# Antibody variants against a putative Streptomycetaceae metalloendopeptidase

A lone phenylalanine stands out among the aspartates and glutamates of a largely helical site on our target, a putative metalloendopeptidase from Streptomycetaceae.

The target sequence, possibly one domain of the protein: MTVDFDSLQEAAQGLGEDITTHDKAGLNDLSTAHLREQADARDELYDFVDGLWDKTTARVPDAGARDEYAGLAGLRDLAAVLRDNAHEVLDARED

The starting antibody Fv: VH: QVQLVQSGAEVKKPGASVKVSCKAFGYTFTSPFMHWVRQAPGQGLEWVGWIHLNYDLGKYAQKFQGRVTMTRDTSISTAYMELSRLRSDDTAVYYCARTPRGKRPRTLGVWGQGTMVTVSS VL: DIQMTQSPSSVSASVGDRVTIACRASQDIYKRLNWYQQRPGKAPQLLIYAASYLHSGVPSRFSGSGSGTDFTLTINSLQPEDFATYYCQQAYSSPITFGGGTKLEIK

Folding the sequences together gives this model.
């Protein structure tokens, strides 16, 4: 059984609401425990949205060229940046 | 503590399909992603994909696109991997695996016992 | 996809020896590298995550190091139960990819 794409998109946005919008400087102010929680949450968001993108392009192969999917593509790109920023800060701290 | 228990070994002919189950027992605080990894006899480990346990959502390795479907039944804490149009080189042990909560992502700290799938004429 | 190259493919060593196993990623994966031990006939077991953290219950004779593209697993004072195949795995992104494995034979 397939789940409605709109419901999956809403779930992805809900996951993003639990993530702080701290930039790298703000992440450096977190305890290592809180920073690790942020990194894990951001990574989970990325995997979710990336999976949703794969599901979308399996049904609509040229989704990347269509305006109705620009929001999802943008969310995927943002989630990757959020993931990378948190992991960069965490990895530098644990060096 | 989470334990993953998989369905039993299967023998299939080329062109058939197989559906392997993986049931989770115990503590619910793990990553919601169930990974599937296979290992052909005498060979290394190969990632097949993941399924999200709370949504009908997954990601598959490119070589399995179009032949693999991962699903779940949340009412019985069970994930499934179905592989269709089987070939002899699909003969492998298929593992499900999960990340314990509090570990880094994509860290497979909990493994099922494996399901041997043999594809032969 | 991120390719993981593992060397050597096999190593023969005596009880008490120090063994090192190398793993190289085709791109920067920071410290997102895991090591697994697989004994014959068993599922893999996590040894080390995030390049250098020992999974709970893993003996301290195991250690990991590295970051970026080059990583090492070290087994100090090899024991008979360490006879197994060892795999590295990048945890940076999906698709997850594994090294080809290193078979450790004790002789």
């Amino acid at each position: 059984m397939t789940v409605d794409f709109d419901s999956l998109q809403e779930a992805a946005q809900g996951l993003g609401e639990d993530i702080t919008t701290h930039d790298k400087a703000g992440l450096n102010d977190l305890s290592t425990a809180h920073l690790r929680e942020q990194a894990d949450a951001r990574d989970e968001l990325y995997d979710f949205v990336d999976g949703l993108w794969d599901k979308t392009t399996a049904r609509v192969p040229d989704a990347g060229a269509r305006d109705e999917y620009a929001g999802l593509a943008g969310l995927r790109d943002l989630a990757a940046v959020l993931r990378d920023n948190a992991h960069e800060v965490l990895d530098a701290r644990e060096d | 503590q989470v334990q993953l228990v998989q369905s039993g070994a299967e023998v299939k002919k080329p062109g058939a399909s197989v559906k392997v189950s993986c049931k989770a027992f115990g503590y619910t605080f793990t990553s919601p992603f169930m990974h599937w990894v296979r290992q052909a006899p005498g060979q290394g480990l190969e990632w097949v994909g993941w399924i999200h346990l709370n949504y009908d959502l997954g990601k598959y390795a490119q070589k399995f696109q179009g032949r693999v479907t991962m699903t779940r039944d949340t009412s019985i804490s069970t994930a499934y991997m179905e592989l269709s149009r089987l070939r002899s080189d699909d003969t492998a042990v298929y593992y499900c695996a999960r990340t314990p909560r509090g570990k880094r992502p994509r860290t497979l700290g909990v493994w099922g016992q494996g399901t041997m799938v043999t594809v032969s004429s | 996809d991120i390719q993981m190259t593992q060397s050597p493919s096999s190593v023969s060593a005596s009880v008490g020896d120090r063994v090192t196993i190398a793993c190289r990623a085709s791109q920067d994966i920071y410290k997102r590298l895991n090591w697994y031990q697989q004994r014959p006939g068993k599922a893999p077991q996590l040894l080390i995550y995030a390049a250098s953290y020992l999974h709970s219950g893993v003996p301290s004779r195991f250690s990991g190091s590295g970051s970026g593209t080059d990583f090492t697993l070290t087994i100090n004072s090899l024991q008979p139960e360490d006879f197994a195949t060892y795999y590295c795995q990048q945890a940076y992104s999906s698709p997850i990819t594994f090294g080809g494995g290193t078979k450790l034979e004790i002789k």

All structures and binding outcomes here are computed, not measured. Numbering runs sequentially along each chain and follows no antibody scheme.

1. Heavy-chain W50→V sharply lowers predicted affinity relative to the starting design, our first running best. The CDR-H2 tryptophan lies against target D47 and G51, where the glycine leaves room on the helix for a broad ring. Valine probably cannot cover that patch, though the variant gives no reliable pose to inspect.

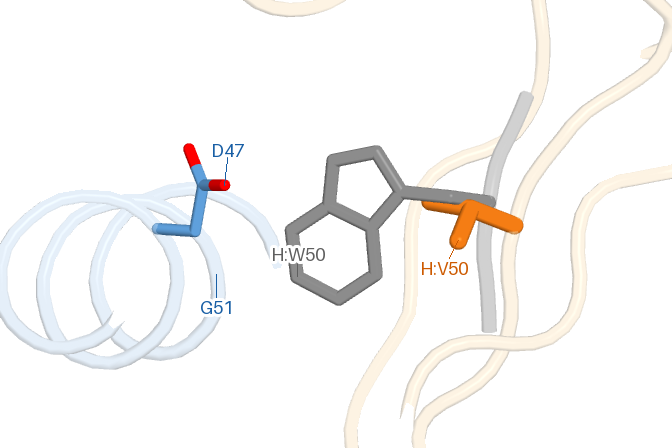
Heavy-chain W50→V, with the old side chain in gray, the new one in orange, and target D47 and G51 in blue. Throughout, dashed lines are the polar contacts of just the one model drawn; the text counts only contacts that most of the models share.

2. Once heavy-chain D56→W / light-chain R32→T is made, the binder is expected to grip far more loosely than the running best. The aspartate has a backbone hydrogen bond with target K55, while the arginine engages target H87 and forms a salt bridge with D91. The variant cannot be placed with confidence, and either change could be responsible.

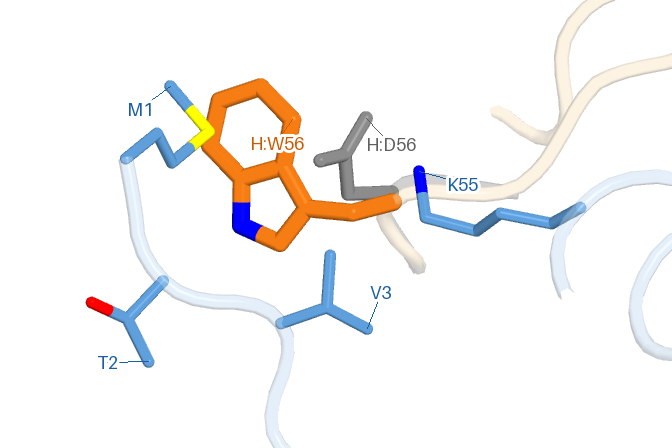
Heavy-chain D56→W beside target M1, T2, V3 and K55.

3. For predicted binding, heavy-chain W50→R is very harmful. Arginine might seem a natural partner for target D47, but no dependable pose emerges. Taken with the valine result, this suggests that the patch at target D47 and G51 needs the flat indole surface, which a complementary charge cannot replace.

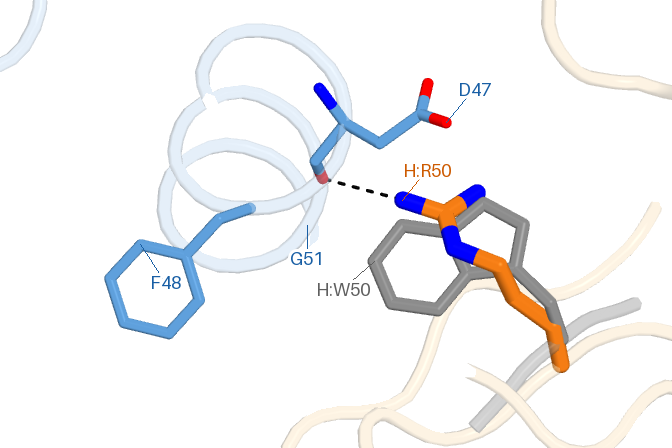
Heavy-chain W50→R with target D47, F48 and G51.

4. Heavy-chain K103→L raises predicted affinity and becomes the running best. This CDR-H3 position only grazes target D40 before and after, and light-chain Y53 loses its packing against target E94. The contacts do not explain the gain, but evidently a positive charge near an acidic surface is not automatically useful.

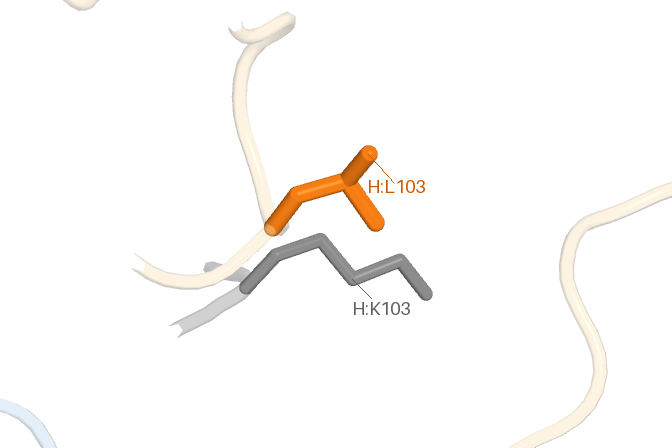
Heavy-chain K103→L, with no target residue near enough to draw.

5. With heavy-chain Y55→I in place, the modelled grip is looser than that of the running best. Both side chains rest on target F48, but neighbouring heavy-chain H52 loses its contact with that ring, while light-chain Y30 gains one with target H87. The β-branched isoleucine may disturb how CDR-H2 settles around the phenylalanine.

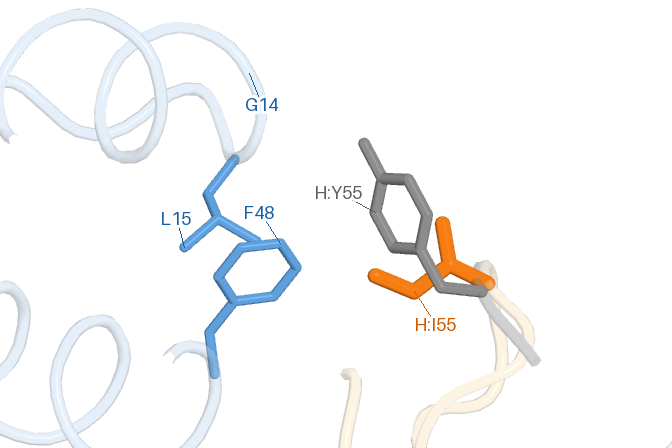
Heavy-chain Y55→I near target G14, L15 and F48.

6. For computed binding, heavy-chain L57→V is beneficial, and it is carried forward. Valine keeps the leucine's contacts with target F48, G51 and L52 and adds target L8; light-chain K31 also comes to rest on target D95. My reading is that the shorter side chain lets this hydrophobic patch sit more snugly against the loop.

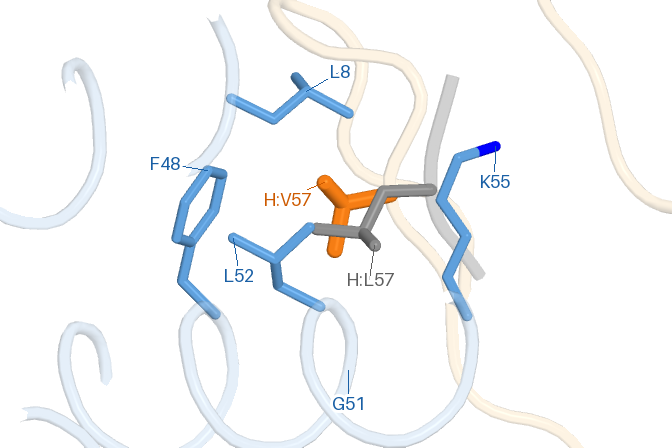
Heavy-chain L57→V among target L8, F48, G51, L52 and K55.

7. Light-chain Y30→N / S94→G increases predicted affinity, and both changes enter the running best. Asparagine preserves the tyrosine's packing on target D91 and adds a hydrogen bond to target D95, while glycine gives up the serine's hydrogen bond to target D47. Light-chain R32 switches its salt bridge from target D43 to D91, and light-chain K31 stops packing on target D95. An amide donor plausibly suits this acidic end of the target, but neither change is tested alone.

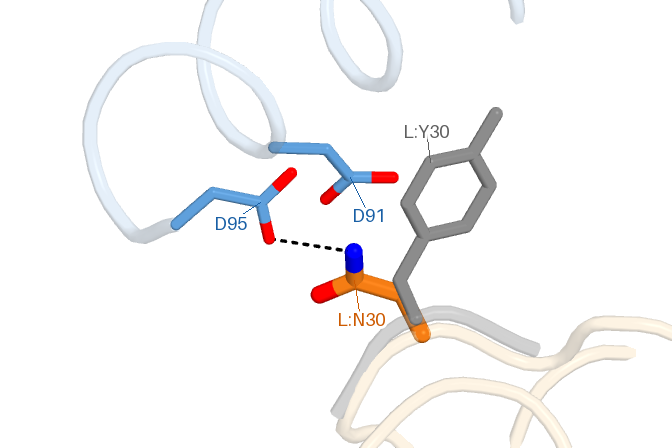
Light-chain Y30→N beside target D91 and D95.

8. Once heavy-chain L103→H is made, the binder is predicted to hold less tightly than the running best. Histidine, like leucine, merely brushes target D40. New contacts from heavy-chain D56 to target V3 and from light-chain N30 to target D91 do not rescue it. Leucine thus outranks both lysine and histidine here, for reasons the interface does not reveal.

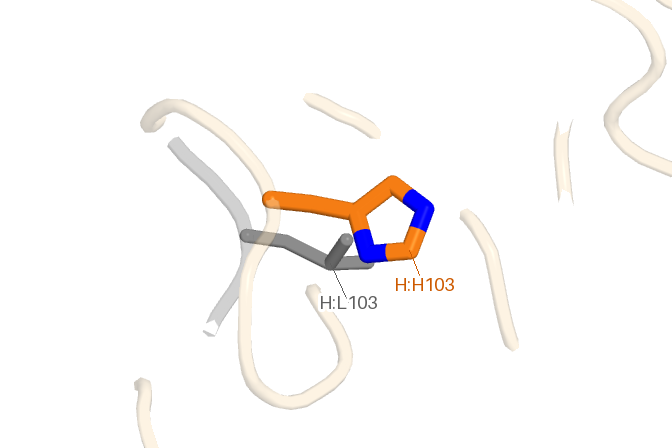
Heavy-chain L103→H, with no target residue within drawing distance.

9. For modelled binding, light-chain R32→S is harmful. The CDR-L1 arginine lies against target H87 and pairs with target D91, whereas serine makes no lasting contact. Light-chain N30 gains a hydrogen bond to target D91, but heavy-chain R104 loses its packing on target D40. Both the reach and the charge of arginine probably matter.

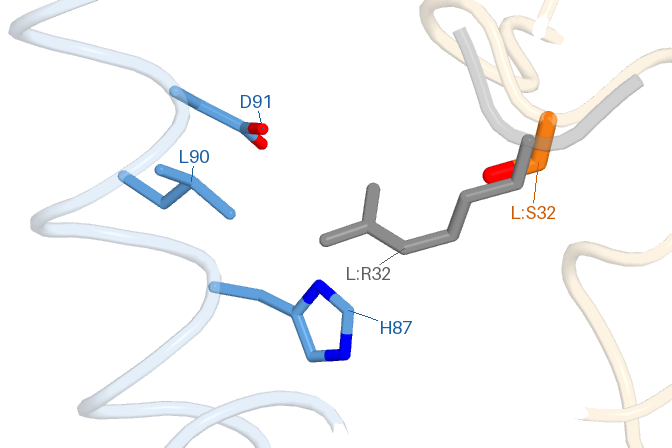
Light-chain R32→S with target H87, L90 and D91.

10. Light-chain N30→H roughly matches the running best in predicted affinity, so asparagine stays. Histidine still packs against target D91 and now hydrogen-bonds to it instead of to target D95. Exchanging one acidic partner for another appears to be an even trade.

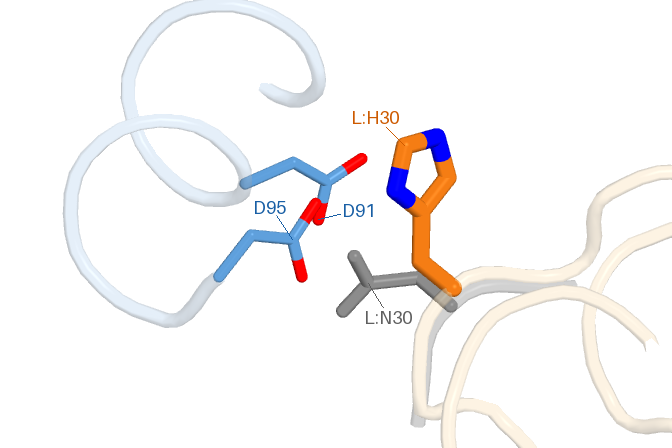
Light-chain N30→H next to target D91 and D95.

11. With heavy-chain F33→H / N54→E, the expected grip is weaker than that of the running best. The CDR-H1 phenylalanine covers target E44 and D47, which histidine hardly reaches, and heavy-chain W50 loses contact with target G51. Heavy-chain position 54 has no steady partner in either form. Poorer packing could explain the loss, as could extra negative charge near an acidic target.

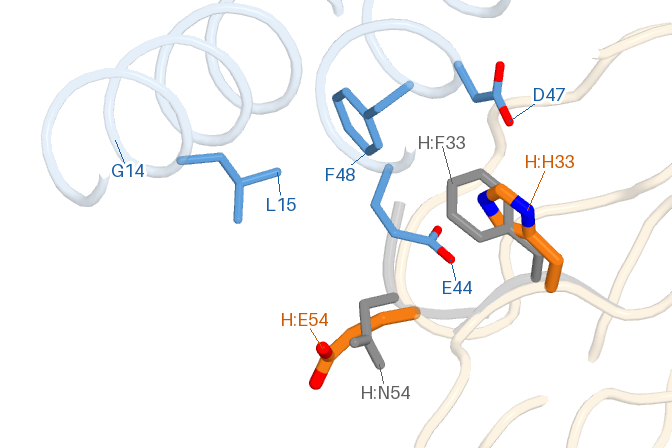
Heavy-chain F33→H / N54→E with target G14, L15, E44, D47 and F48.

12. For predicted binding, heavy-chain Y55→S makes little difference, and tyrosine is retained. Serine gives up most of the contact with target F48 at no evident cost. The earlier isoleucine penalty is therefore more likely a matter of awkward shape than of a missing aromatic ring, although the running best has changed in between.

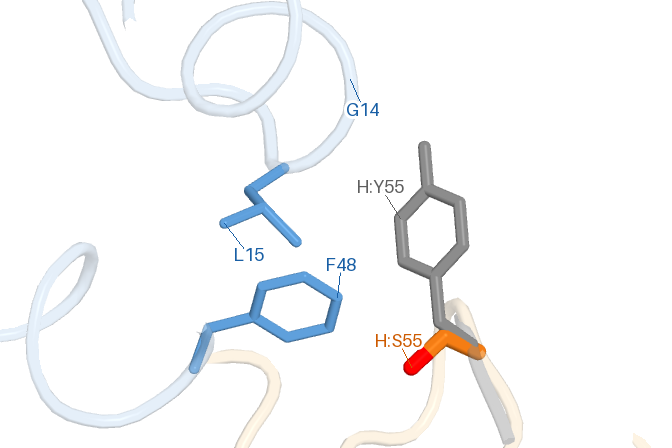
Heavy-chain Y55→S near target G14, L15 and F48.

13. Heavy-chain D56→R / light-chain Y92→S drops predicted affinity far below the running best. Arginine keeps the backbone hydrogen bond with target K55 but replaces the aspartate's salt bridge with a like charge. Serine loses the tyrosine's glancing contact with target H87. The pose shifts, and heavy-chain K59 no longer packs against target D50. I suspect the charge reversal, but the two changes cannot be separated.

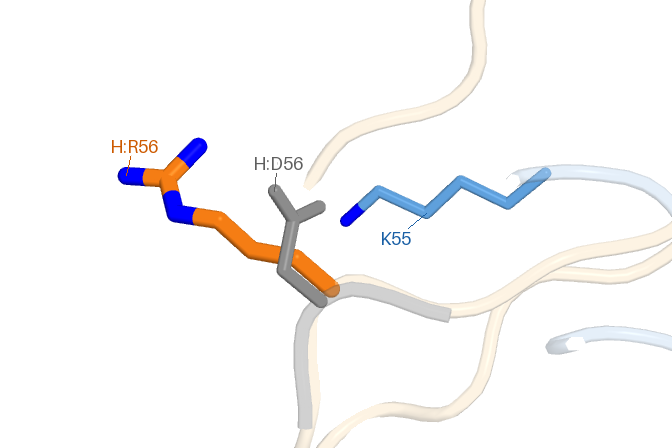
Heavy-chain D56→R beside target K55.

14. Once heavy-chain G58→T / R101→E is made, the computed grip is looser than that of the running best. The glycine skims target G51 and D54, threonine skims only G51, and heavy-chain position 101 has no stable contact either way. Nearby, heavy-chain W50 and K59 lose their packing on target G51 and D50, respectively. Threonine may strain CDR-H2, or the acidic surface may repel glutamate.

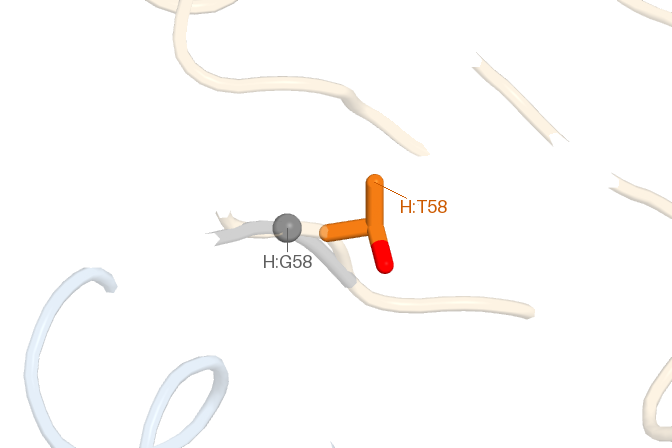
Heavy-chain G58→T, with no target residue close enough to show.

15. For modelled binding, heavy-chain V57→Y is severely harmful. Tyrosine reaches target L8 and K55 and hydrogen-bonds to the backbone of target G51 and L52, while light-chain R32 gains a hydrogen bond to target H87. However, the valine's contact with target F48 disappears, heavy-chain W50 leaves target D47, and heavy-chain D56 loses both links to target K55. The large ring seems to gain its contacts by displacing its neighbours, consistent with valine outranking leucine.

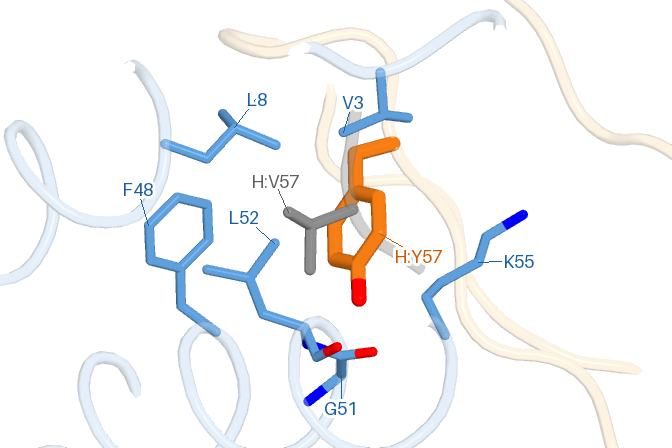
Heavy-chain V57→Y among target V3, L8, F48, G51, L52 and K55.

16. Heavy-chain P32→Y decreases predicted affinity relative to the running best. Proline lightly touches target E44, and tyrosine finds no steady partner. Heavy-chain R104 and light-chain N30 also lose their packing on target D40 and D91, respectively. Proline may be contributing by holding CDR-H1 in shape.

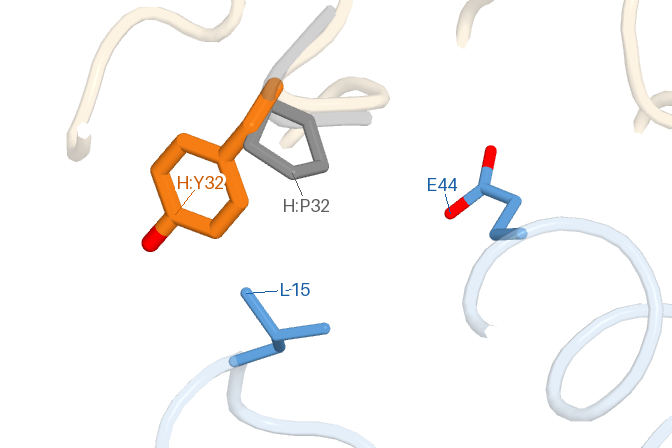
Heavy-chain P32→Y near target L15 and E44.

The best design overall is that of round 7, which combines heavy-chain K103→L / L57→V with light-chain Y30→N / S94→G. Its predicted binding is far better than that of the starting design, and its interface is modelled with confidence.

Its sequence: VH: QVQLVQSGAEVKKPGASVKVSCKAFGYTFTSPFMHWVRQAPGQGLEWVGWIHLNYDVGKYAQKFQGRVTMTRDTSISTAYMELSRLRSDDTAVYYCARTPRGLRPRTLGVWGQGTMVTVSS VL: DIQMTQSPSSVSASVGDRVTIACRASQDINKRLNWYQQRPGKAPQLLIYAASYLHSGVPSRFSGSGSGTDFTLTINSLQPEDFATYYCQQAYSGPITFGGGTKLEIK

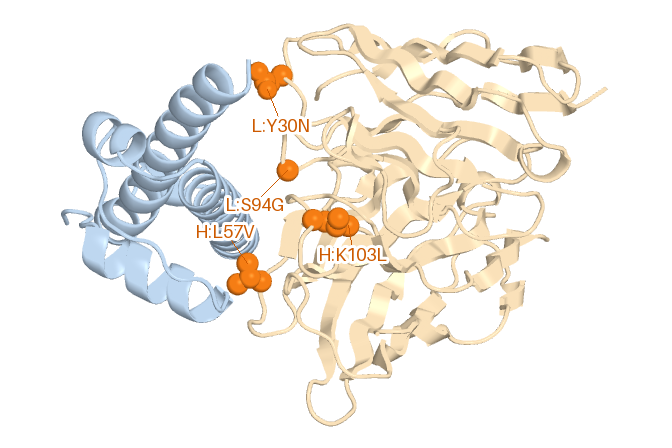
The whole final complex, with the target in pale blue, the binder in pale orange, and side chains that differ from the start as orange spheres.

For this target, the predictions favor a closely fitted nonpolar centre surrounded by complementary charges. The centre, from target E44 to L52, takes tryptophan at heavy-chain 50, a compact valine at heavy-chain 57 and probably phenylalanine at heavy-chain 33.

Around it, light-chain R32 pairs with target D91, and heavy-chain D56 with target K55. Heavy-chain K59 bridges to target D50 and D54, heavy-chain R104 to target D40, and heavy-chain R106 to target D43 and D47, although these three are never varied. At the edges, light-chain 30 accepts asparagine or histidine, heavy-chain 55 accepts tyrosine or serine, and heavy-chain 103 does best with leucine among the residues tried.

The predictions argue against replacing heavy-chain W50 or P32, shortening light-chain R32, or placing isoleucine at heavy-chain 55 or a bulky ring at heavy-chain 57. Less certainly, they also disfavor removing the acid at heavy-chain 56. Above all, they favor keeping CDR-H2 seated on the target helix over adding contacts that disturb it.